Side-chain changes in a nanobody designed against Cro

The starting design was a 114-residue nanobody that sat against helices and strands of Cro, from Enterobacteriaceae, using all three of its binding loops (CDRs).

Target sequence: MMTFTLKDYASQVGQVRAGERLGVTQIAISKAVRSGRNIVVHVTDDGKVSAYESKPFPAKAKKNKSVKSIHSNSGSGV

Starting design: QVQLVESGGGLVQVGGSLRLSCVVSGSIFRINDIGWYRQAPGKRREMVADISFQSTPKYAGSVKGRFTISRDNAKKTSYLQMNNVKPEDTGVYYCRLLGPYDYWGQGTQVTVSS

Modelled complex:
């Protein structure tokens, strides 16, 4: 299994292709990369692509809403 | 730095077969899509086939059923099997690593003689 930051993955395959493989738009990839979100991409040996976002524990800011995650492909780990 | 080297071009008779190879270095090959393109004299470079990182092929209509694209991730190589070649298949064949930067090989000449 290979692991990349979203930034590194998108720089290798392009933001359009990264979006297609993850089930999001190129714009969503661009925004996530520019905002510096802690998103990690997993690529299995059989080519399944998935991503998850990590957040610090404990969180420093008060939140009234549930944490949102990005899972929109056929990869494992949802 | 990424390098792509095509080989296997040459002279082939109409109706014959030829296999092209493209060896890629300096990349994480197995996450990239690979394309094959050709350029005939006086024409624009056109797509012939591509193959996804998951080995899913796509073909131009003019070559479907005659050409087969494949890849070997262990050898960082893509193959284009050309069967039942026609005079219109004559040209320089290029492989391409699909991505944010267009990496191309230097090309290999294929000449179909009648």
């Amino acid at each position: 299994m290979m692991t990349f930051t979203l930034k590194d993955y998108a720089s290798q395959v392009g933001q359009v292709r990264a979006g297609e493989r993850l089930g999001v738009t190129q714009i969503a990839i661009s925004k996530a990369v520019r905002s510096g979100r802690n998103i990690v991409v997993h690529v299995t040996d059989d080519g399944k692509v998935s991503a998850y976002e990590s957040k610090p524990f404990p969180a420093k800011a008060k939140k009234n809403k549930s944490v949102k995650s990005i899972h929109s492909n056929s990869g494992s780990g949802v | 730095q990424v390098q792509l080297v095509e080989s296997g071009g040459g002279l082939v008779q109409v109706g014959g077969s030829l296999r092209l190879s493209c060896v890629v270095s300096g990349s994480i090959f197995r996450i990239n899509d690979i394309g094959w393109y050709r350029q005939a004299p006086g024409k624009r470079r056109e797509m012939v086939a591509d193959i996804s990182f998951q080995s899913t092929p796509k073909y131009a209509g003019s070559v479907k059923g005659r050409f087969t694209i494949s890849r070997d991730n262990a050898k960082k190589t893509s193959y284009l099997q050309m069967n039942n070649v026609k005079p219109e298949d004559t040209g320089v064949y290029y492989c391409r690593l699909l991505g944010p930067y267009d990496y191309w090989g230097q090309g290999t000449q294929v000449t179909v003689s009648s």

Numbering runs sequentially along each chain, without an antibody scheme. The binder's CDR1 supplied much of the interface, with Ile31 lodged among the target's Phe4, Tyr9, Gln12 and Val13. CDR2 lay against Cro's Arg21, Gly47 and Val49, while Pro100 in CDR3 rested on Cro's Val13 and Gly14. All complexes here were modeled, and every binding outcome is a prediction rather than a measurement. Each variant was built on and compared with the best design so far, called the template.

The first variant changed isoleucine 28 to threonine in CDR1, where the isoleucine lay against Cro's Phe4. It far outperformed the starting design in silico and became the template. Thr28 hydrogen-bonded to Cro's Gln12 through both side chain and backbone, suggesting that a small polar residue suited this spot. In CDR3, the Gly99 backbone gained a bond to Cro's Arg17, and Pro100 traded Cro's Val13 for Ser11.

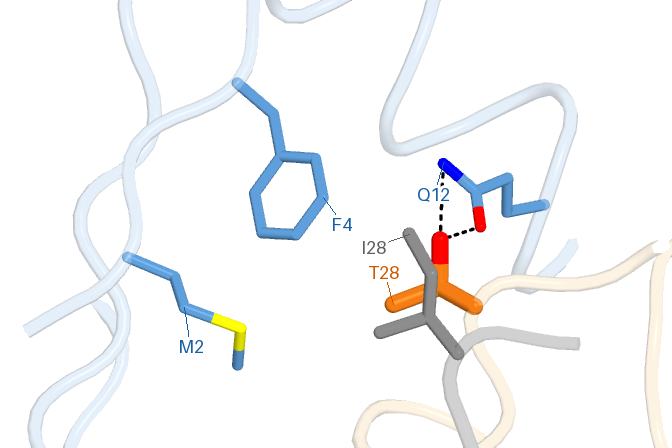
Isoleucine 28 (gray) to threonine (orange), with Cro's Met2, Phe4 and Gln12 in blue. The close-ups each come from a single predicted structure, whose polar contacts are dashed; the discussion ignores those that don't recur across predictions.

Next, glycine 99 went to asparagine, at the backbone link to Cro's Arg17. Predicted binding was far worse, and the template stayed. No reliable pose emerged to show why.

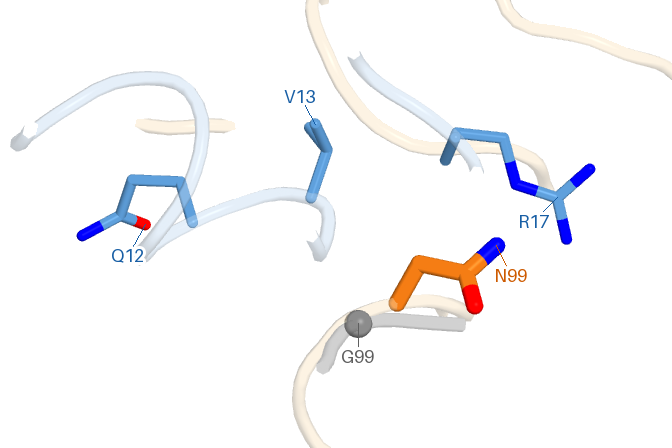
Glycine 99 to asparagine, beside Cro's Gln12, Val13 and Arg17.

Changing the same glycine 99 to tyrosine also greatly underperformed in silico, leaving the binder's placement uncertain. With two unlike replacements disfavored, the loop may have needed glycine's small size or backbone freedom.

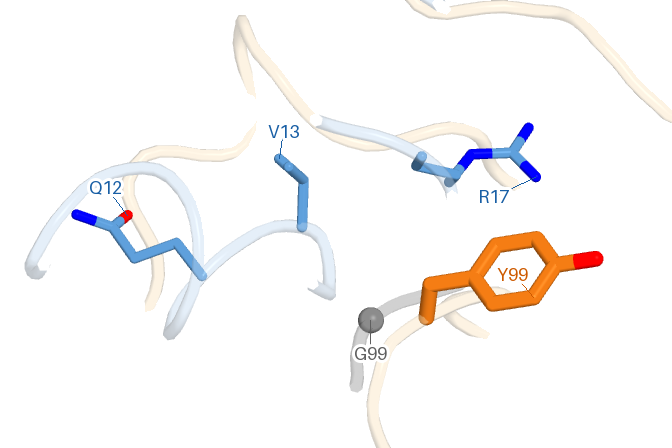
Glycine 99 to tyrosine, near Cro's Gln12, Val13 and Arg17.

Threonine 28 to isoleucine was then paired with asparagine 32 to serine, altering two CDR1 residues that hydrogen-bonded to Cro's Gln12. The pair was predicted to bind much worse and gave no dependable structure. Undoing the earlier gain probably contributed.

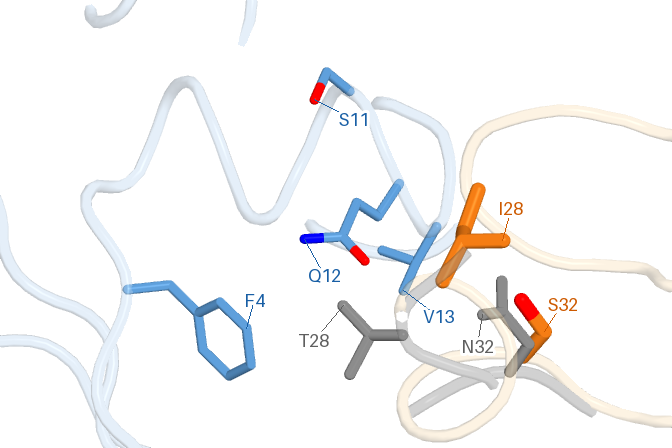
Threonine 28 to isoleucine and asparagine 32 to serine, with Cro's Phe4 and Gln12.

Another variant combined isoleucine 31 to leucine, aspartate 33 to threonine and glycine 99 to tyrosine. Ile31 had filled the patch around Cro's Phe4, Asp33 in CDR1 had formed salt bridges with Cro's Arg17 and Arg21, and Gly99 had bonded to that same Arg17. In silico it underperformed badly, with no clear pose. Tyr99 had been costly alone, so the other changes could not be judged.

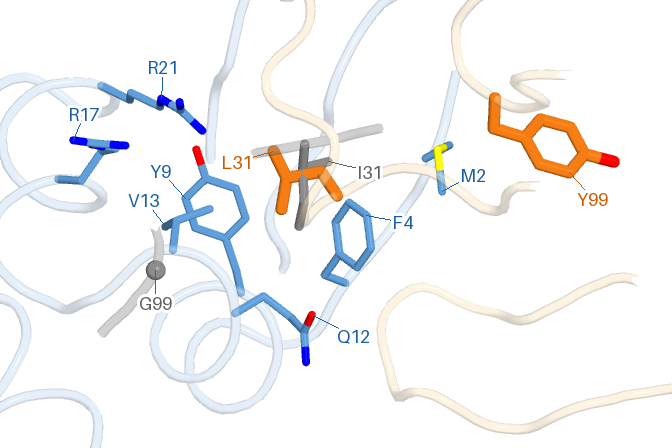
Isoleucine 31 to leucine and glycine 99 to tyrosine, among Cro's Phe4, Tyr9 and Arg17.

Aspartate 33 to glutamate came with leucine 98 to isoleucine, at a CDR3 residue that leaned on Cro's Arg17. Modeled binding was far worse and the complex unresolved. Since glutamate kept the negative charge, side-chain length or branching may have mattered.

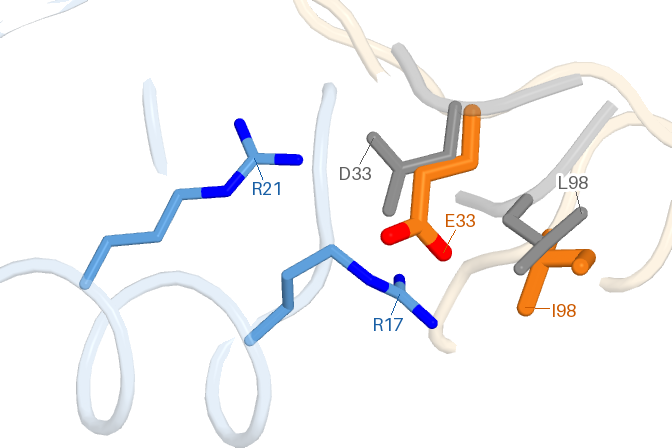
Aspartate 33 to glutamate and leucine 98 to isoleucine, facing Cro's Arg17 and Arg21.

In CDR2, phenylalanine 53 to leucine replaced a ring nestled against Cro's Arg21, Gly47 and Val49. This change alone sharply underperformed in silico. No trustworthy pose resulted, but a flat ring plausibly covered that surface better than a smaller, branched chain.

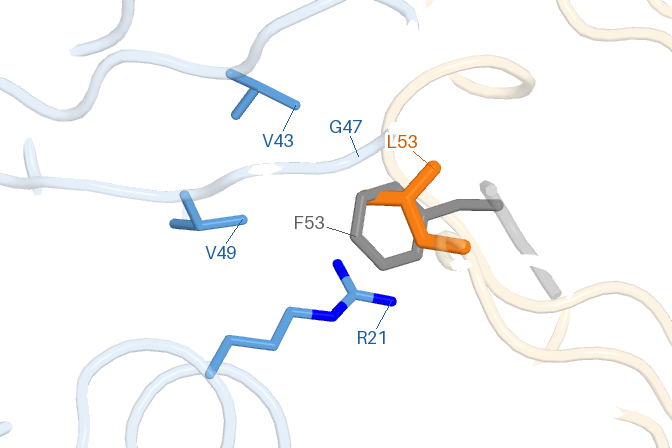
Phenylalanine 53 to leucine, against Cro's Arg21, Gly47 and Val49.

Arginine 30 to serine, isoleucine 31 to leucine and aspartate 33 to serine followed together, all in CDR1. Arg30 had touched Cro's Met2 and paired with its Asp45. The variant was predicted to bind far worse. Leu31 kept the old contacts and added Cro's Val43, but Ser30 only grazed Met2 and Ser33 held nothing steadily. The lost salt bridges were the likely cost.

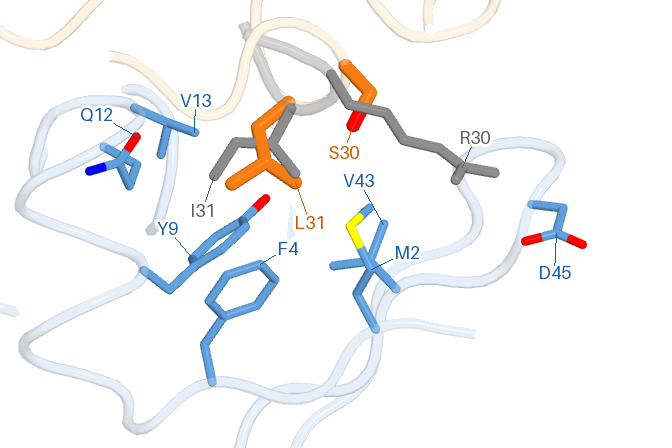
Isoleucine 31 to leucine and arginine 30 to serine, with Cro's Met2, Phe4, Val43 and Asp45.

Aspartate 33 to glutamine, by itself, put a neutral amide at the site that paired with Cro's two arginines. It underperformed heavily in silico and could not be placed with confidence, supporting a need for the acid.

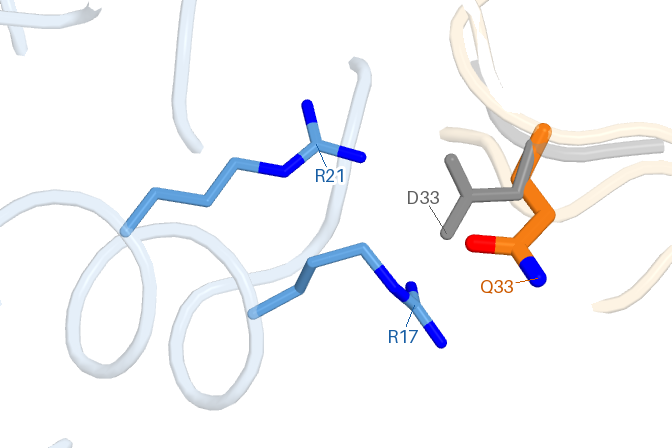
Aspartate 33 to glutamine, beside Cro's Arg17 and Arg21.

The next variant changed glutamine 54 to asparagine, proline 100 to glycine and tyrosine 101 to serine. Gln54 in CDR2 had bonded to the backbone of Cro's Gly47; in CDR3, Pro100 had rested on Cro's Ser11 and Gln12, and Tyr101 had no lasting contact. Predicted binding was far better, and all three joined Thr28 in the template. Asn54 kept its bond, Ser101 brushed Ser11, and Gly100 made backbone-to-backbone hydrogen bonds with Ser11 and Gln12, although Leu98 and Gly99 loosened from Cro's Arg17. Proline lacks the backbone NH that glycine offers, which may explain the gain, but no change was isolated.

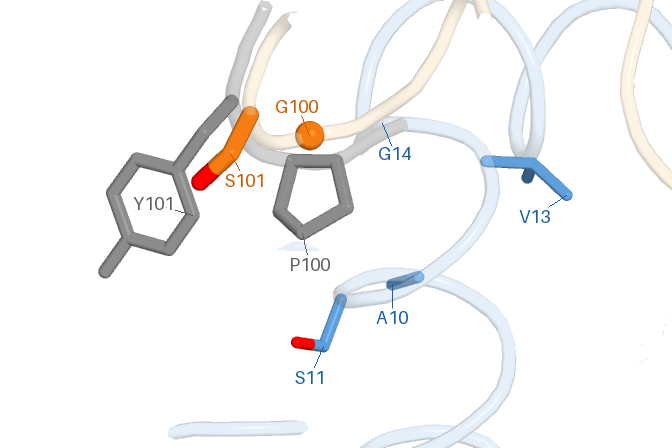
Proline 100 to glycine and tyrosine 101 to serine, near Cro's Ser11, Val13 and Gly14.

Isoleucine 31 to phenylalanine, phenylalanine 53 to asparagine and glycine 100 to tyrosine then altered both hydrophobic anchors and the new backbone contact. This set greatly underperformed the template in silico, without a settled pose. Crowding at 31 or 100, or losing the ring at 53, could have been responsible.

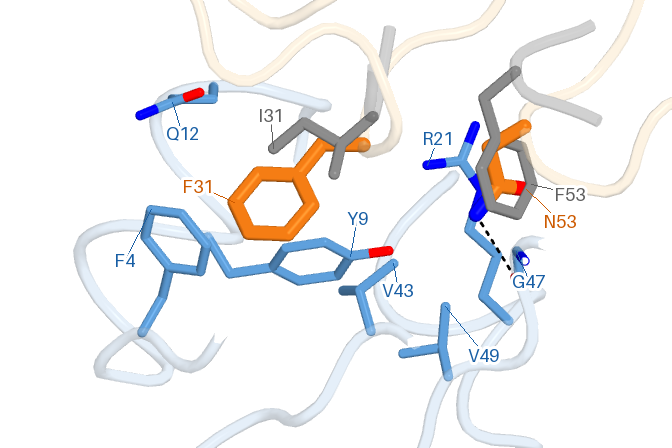
Isoleucine 31 to phenylalanine and phenylalanine 53 to asparagine, among Cro's Phe4, Tyr9, Arg21 and Val49.

Threonine 28 to asparagine was combined with isoleucine 31 to proline and asparagine 54 to leucine. In this template, Thr28 touched Cro's Met2, Phe4 and Gln12, Ile31 also reached Cro's Val43, and Asn54 bonded to its Gly47. Computed binding was much worse. Asn28 still bonded to Gln12 but left Phe4, Pro31 gained Met2 but lost Cro's Tyr9 and Val43, and Leu54 lost the Gly47 bond. These losses apparently outweighed new polar contacts from the binder's Arg30 and Asn32.

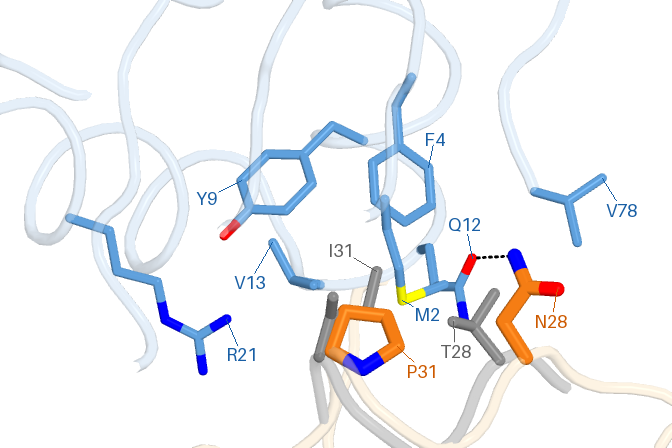
Isoleucine 31 to proline and threonine 28 to asparagine, with Cro's Met2, Phe4, Tyr9 and Gln12.

Threonine 28 to serine and isoleucine 31 to leucine revisited that patch, alongside glycine 99 to phenylalanine, where the glycine now skimmed Cro's Gln12, Val13, Gly14 and Arg17. The variant underperformed by a wide margin in silico. Its pose was uncertain, though the result matched the earlier replacements of Gly99.

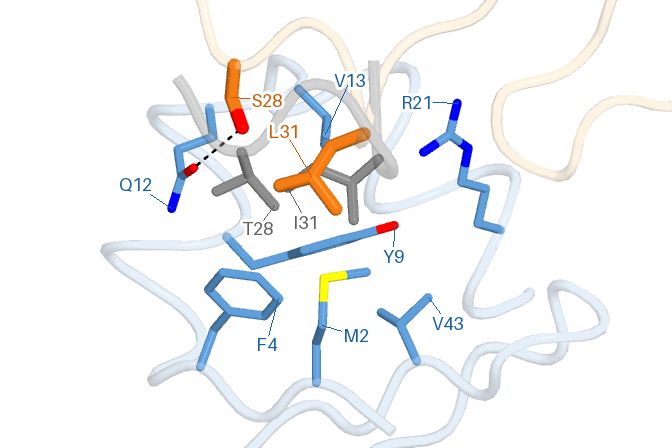
Isoleucine 31 to leucine and threonine 28 to serine, near Cro's Phe4, Tyr9 and Gln12.

Arginine 30 to isoleucine, asparagine 54 to histidine and leucine 98 to serine came next. Arg30 and Asn54 had bonded to Cro's backbone at Asp45 and Gly47, while Leu98 lightly met its Gln12 and Arg17. The prediction was for far worse binding. No credible complex formed, so the loss of those bonds remained only a possible cause.

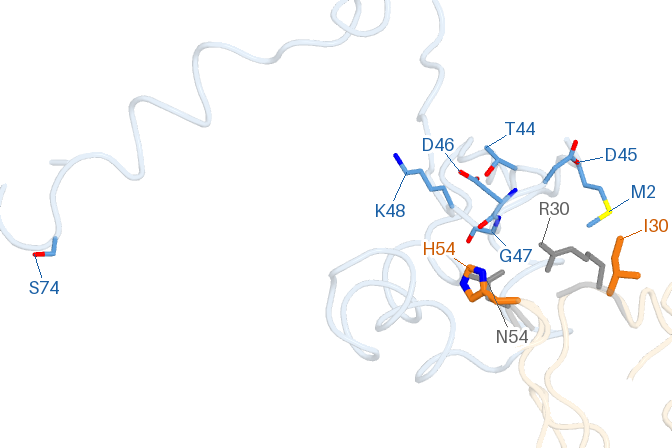
Asparagine 54 to histidine and arginine 30 to isoleucine, beside Cro's Met2, Asp45 and Gly47.

Asparagine 32 to threonine and phenylalanine 53 to glutamate replaced a partner of Cro's Gln12 backbone and the ring on its Arg21. Together they strongly underperformed in silico. Glu53 formed a salt bridge with Arg21 but lost Cro's Gly47 and Val49, Asn54 also left Gly47, and Thr32 had no stable contact. The added charge pair seemingly could not repay those losses.

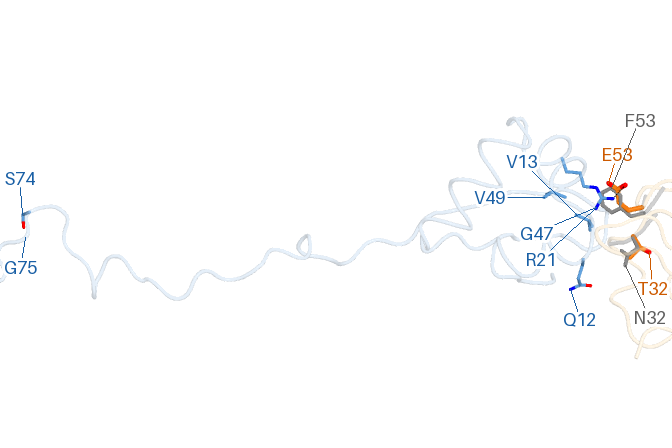
Phenylalanine 53 to glutamate and asparagine 32 to threonine, with Cro's Gln12, Arg21, Gly47 and Val49.

Threonine 28 to lysine and asparagine 54 to histidine exchanged residues that hydrogen-bonded to Cro's Gln12 and Gly47. This variant was predicted to bind much worse. Both new residues touched those partners without bonding, suggesting that contact alone was insufficient.

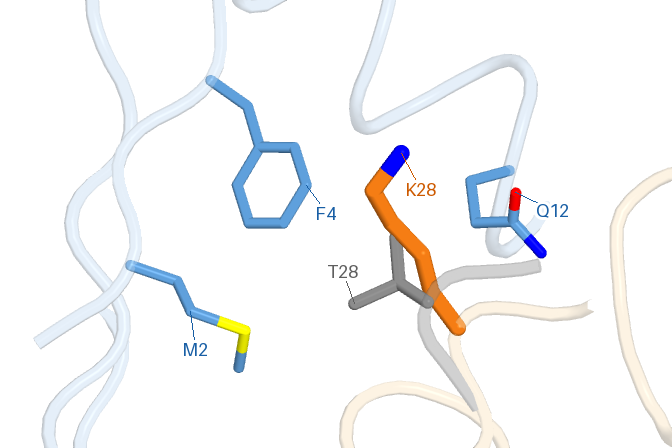
Threonine 28 to lysine, near Cro's Met2, Phe4 and Gln12.

Asparagine 32 to methionine was paired with serine 52 to asparagine. Asn32 had bonded to Cro's Gln12 backbone, whereas Ser52 in CDR2 had no consistent contact. The pair outperformed the template in silico, and both were kept. Met32 lay across Cro's Gln12 and Val13, and Asn52 still had no steady partner. The Leu98 backbone gained a bond to Cro's Arg17, while Gly100 lost its bond to Cro's Ser11. Methionine's nonpolar packing was a plausible reason, though an indirect effect of Asn52 could not be excluded.

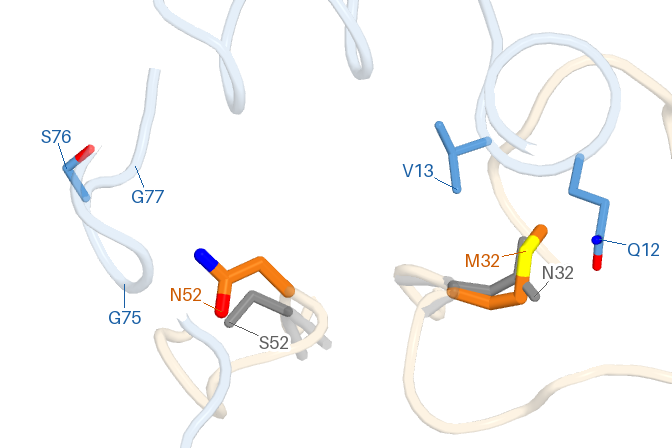
Asparagine 32 to methionine and serine 52 to asparagine, with Cro's Gln12, Val13 and Gly75.

That variant was the best overall, predicted to bind far better than the start and with a confidently modeled interface. It carried Thr28, Met32, Asn52, Asn54, Gly100 and Ser101.

Final design: QVQLVESGGGLVQVGGSLRLSCVVSGSTFRIMDIGWYRQAPGKRREMVADINFNSTPKYAGSVKGRFTISRDNAKKTSYLQMNNVKPEDTGVYYCRLLGGSDYWGQGTQVTVSS

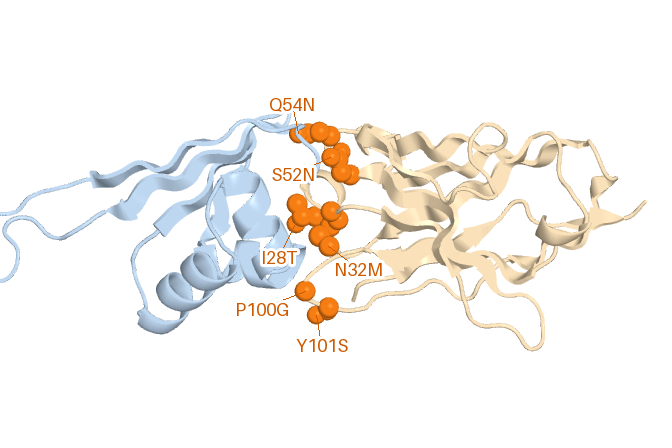
The final complex, with Cro pale blue, the binder pale orange and the changed side chains as orange spheres.

Against Cro, the predictions favored a binder built around an aliphatic Ile31 in the target's Phe4, Tyr9 and Val13 patch, a short acidic Asp33 facing its Arg17 and Arg21, and an aromatic Phe53 over its Arg21, Gly47 and Val49. The case for Ile31 was less direct, since it was never changed alone. Around these, they favored a small hydrogen-bonding residue at 28 for Cro's Gln12 and, on evidence from combined changes, arginine at 30 near its Asp45, a flexible nonpolar chain at 32 on its Val13, an amide at 54 for its Gly47 backbone, and glycine at 100 for backbone pairing. They argued against neutralizing position 33, removing the ring at 53, adding a side chain at 99, or giving up the hydrogen bonds at 28 and 54.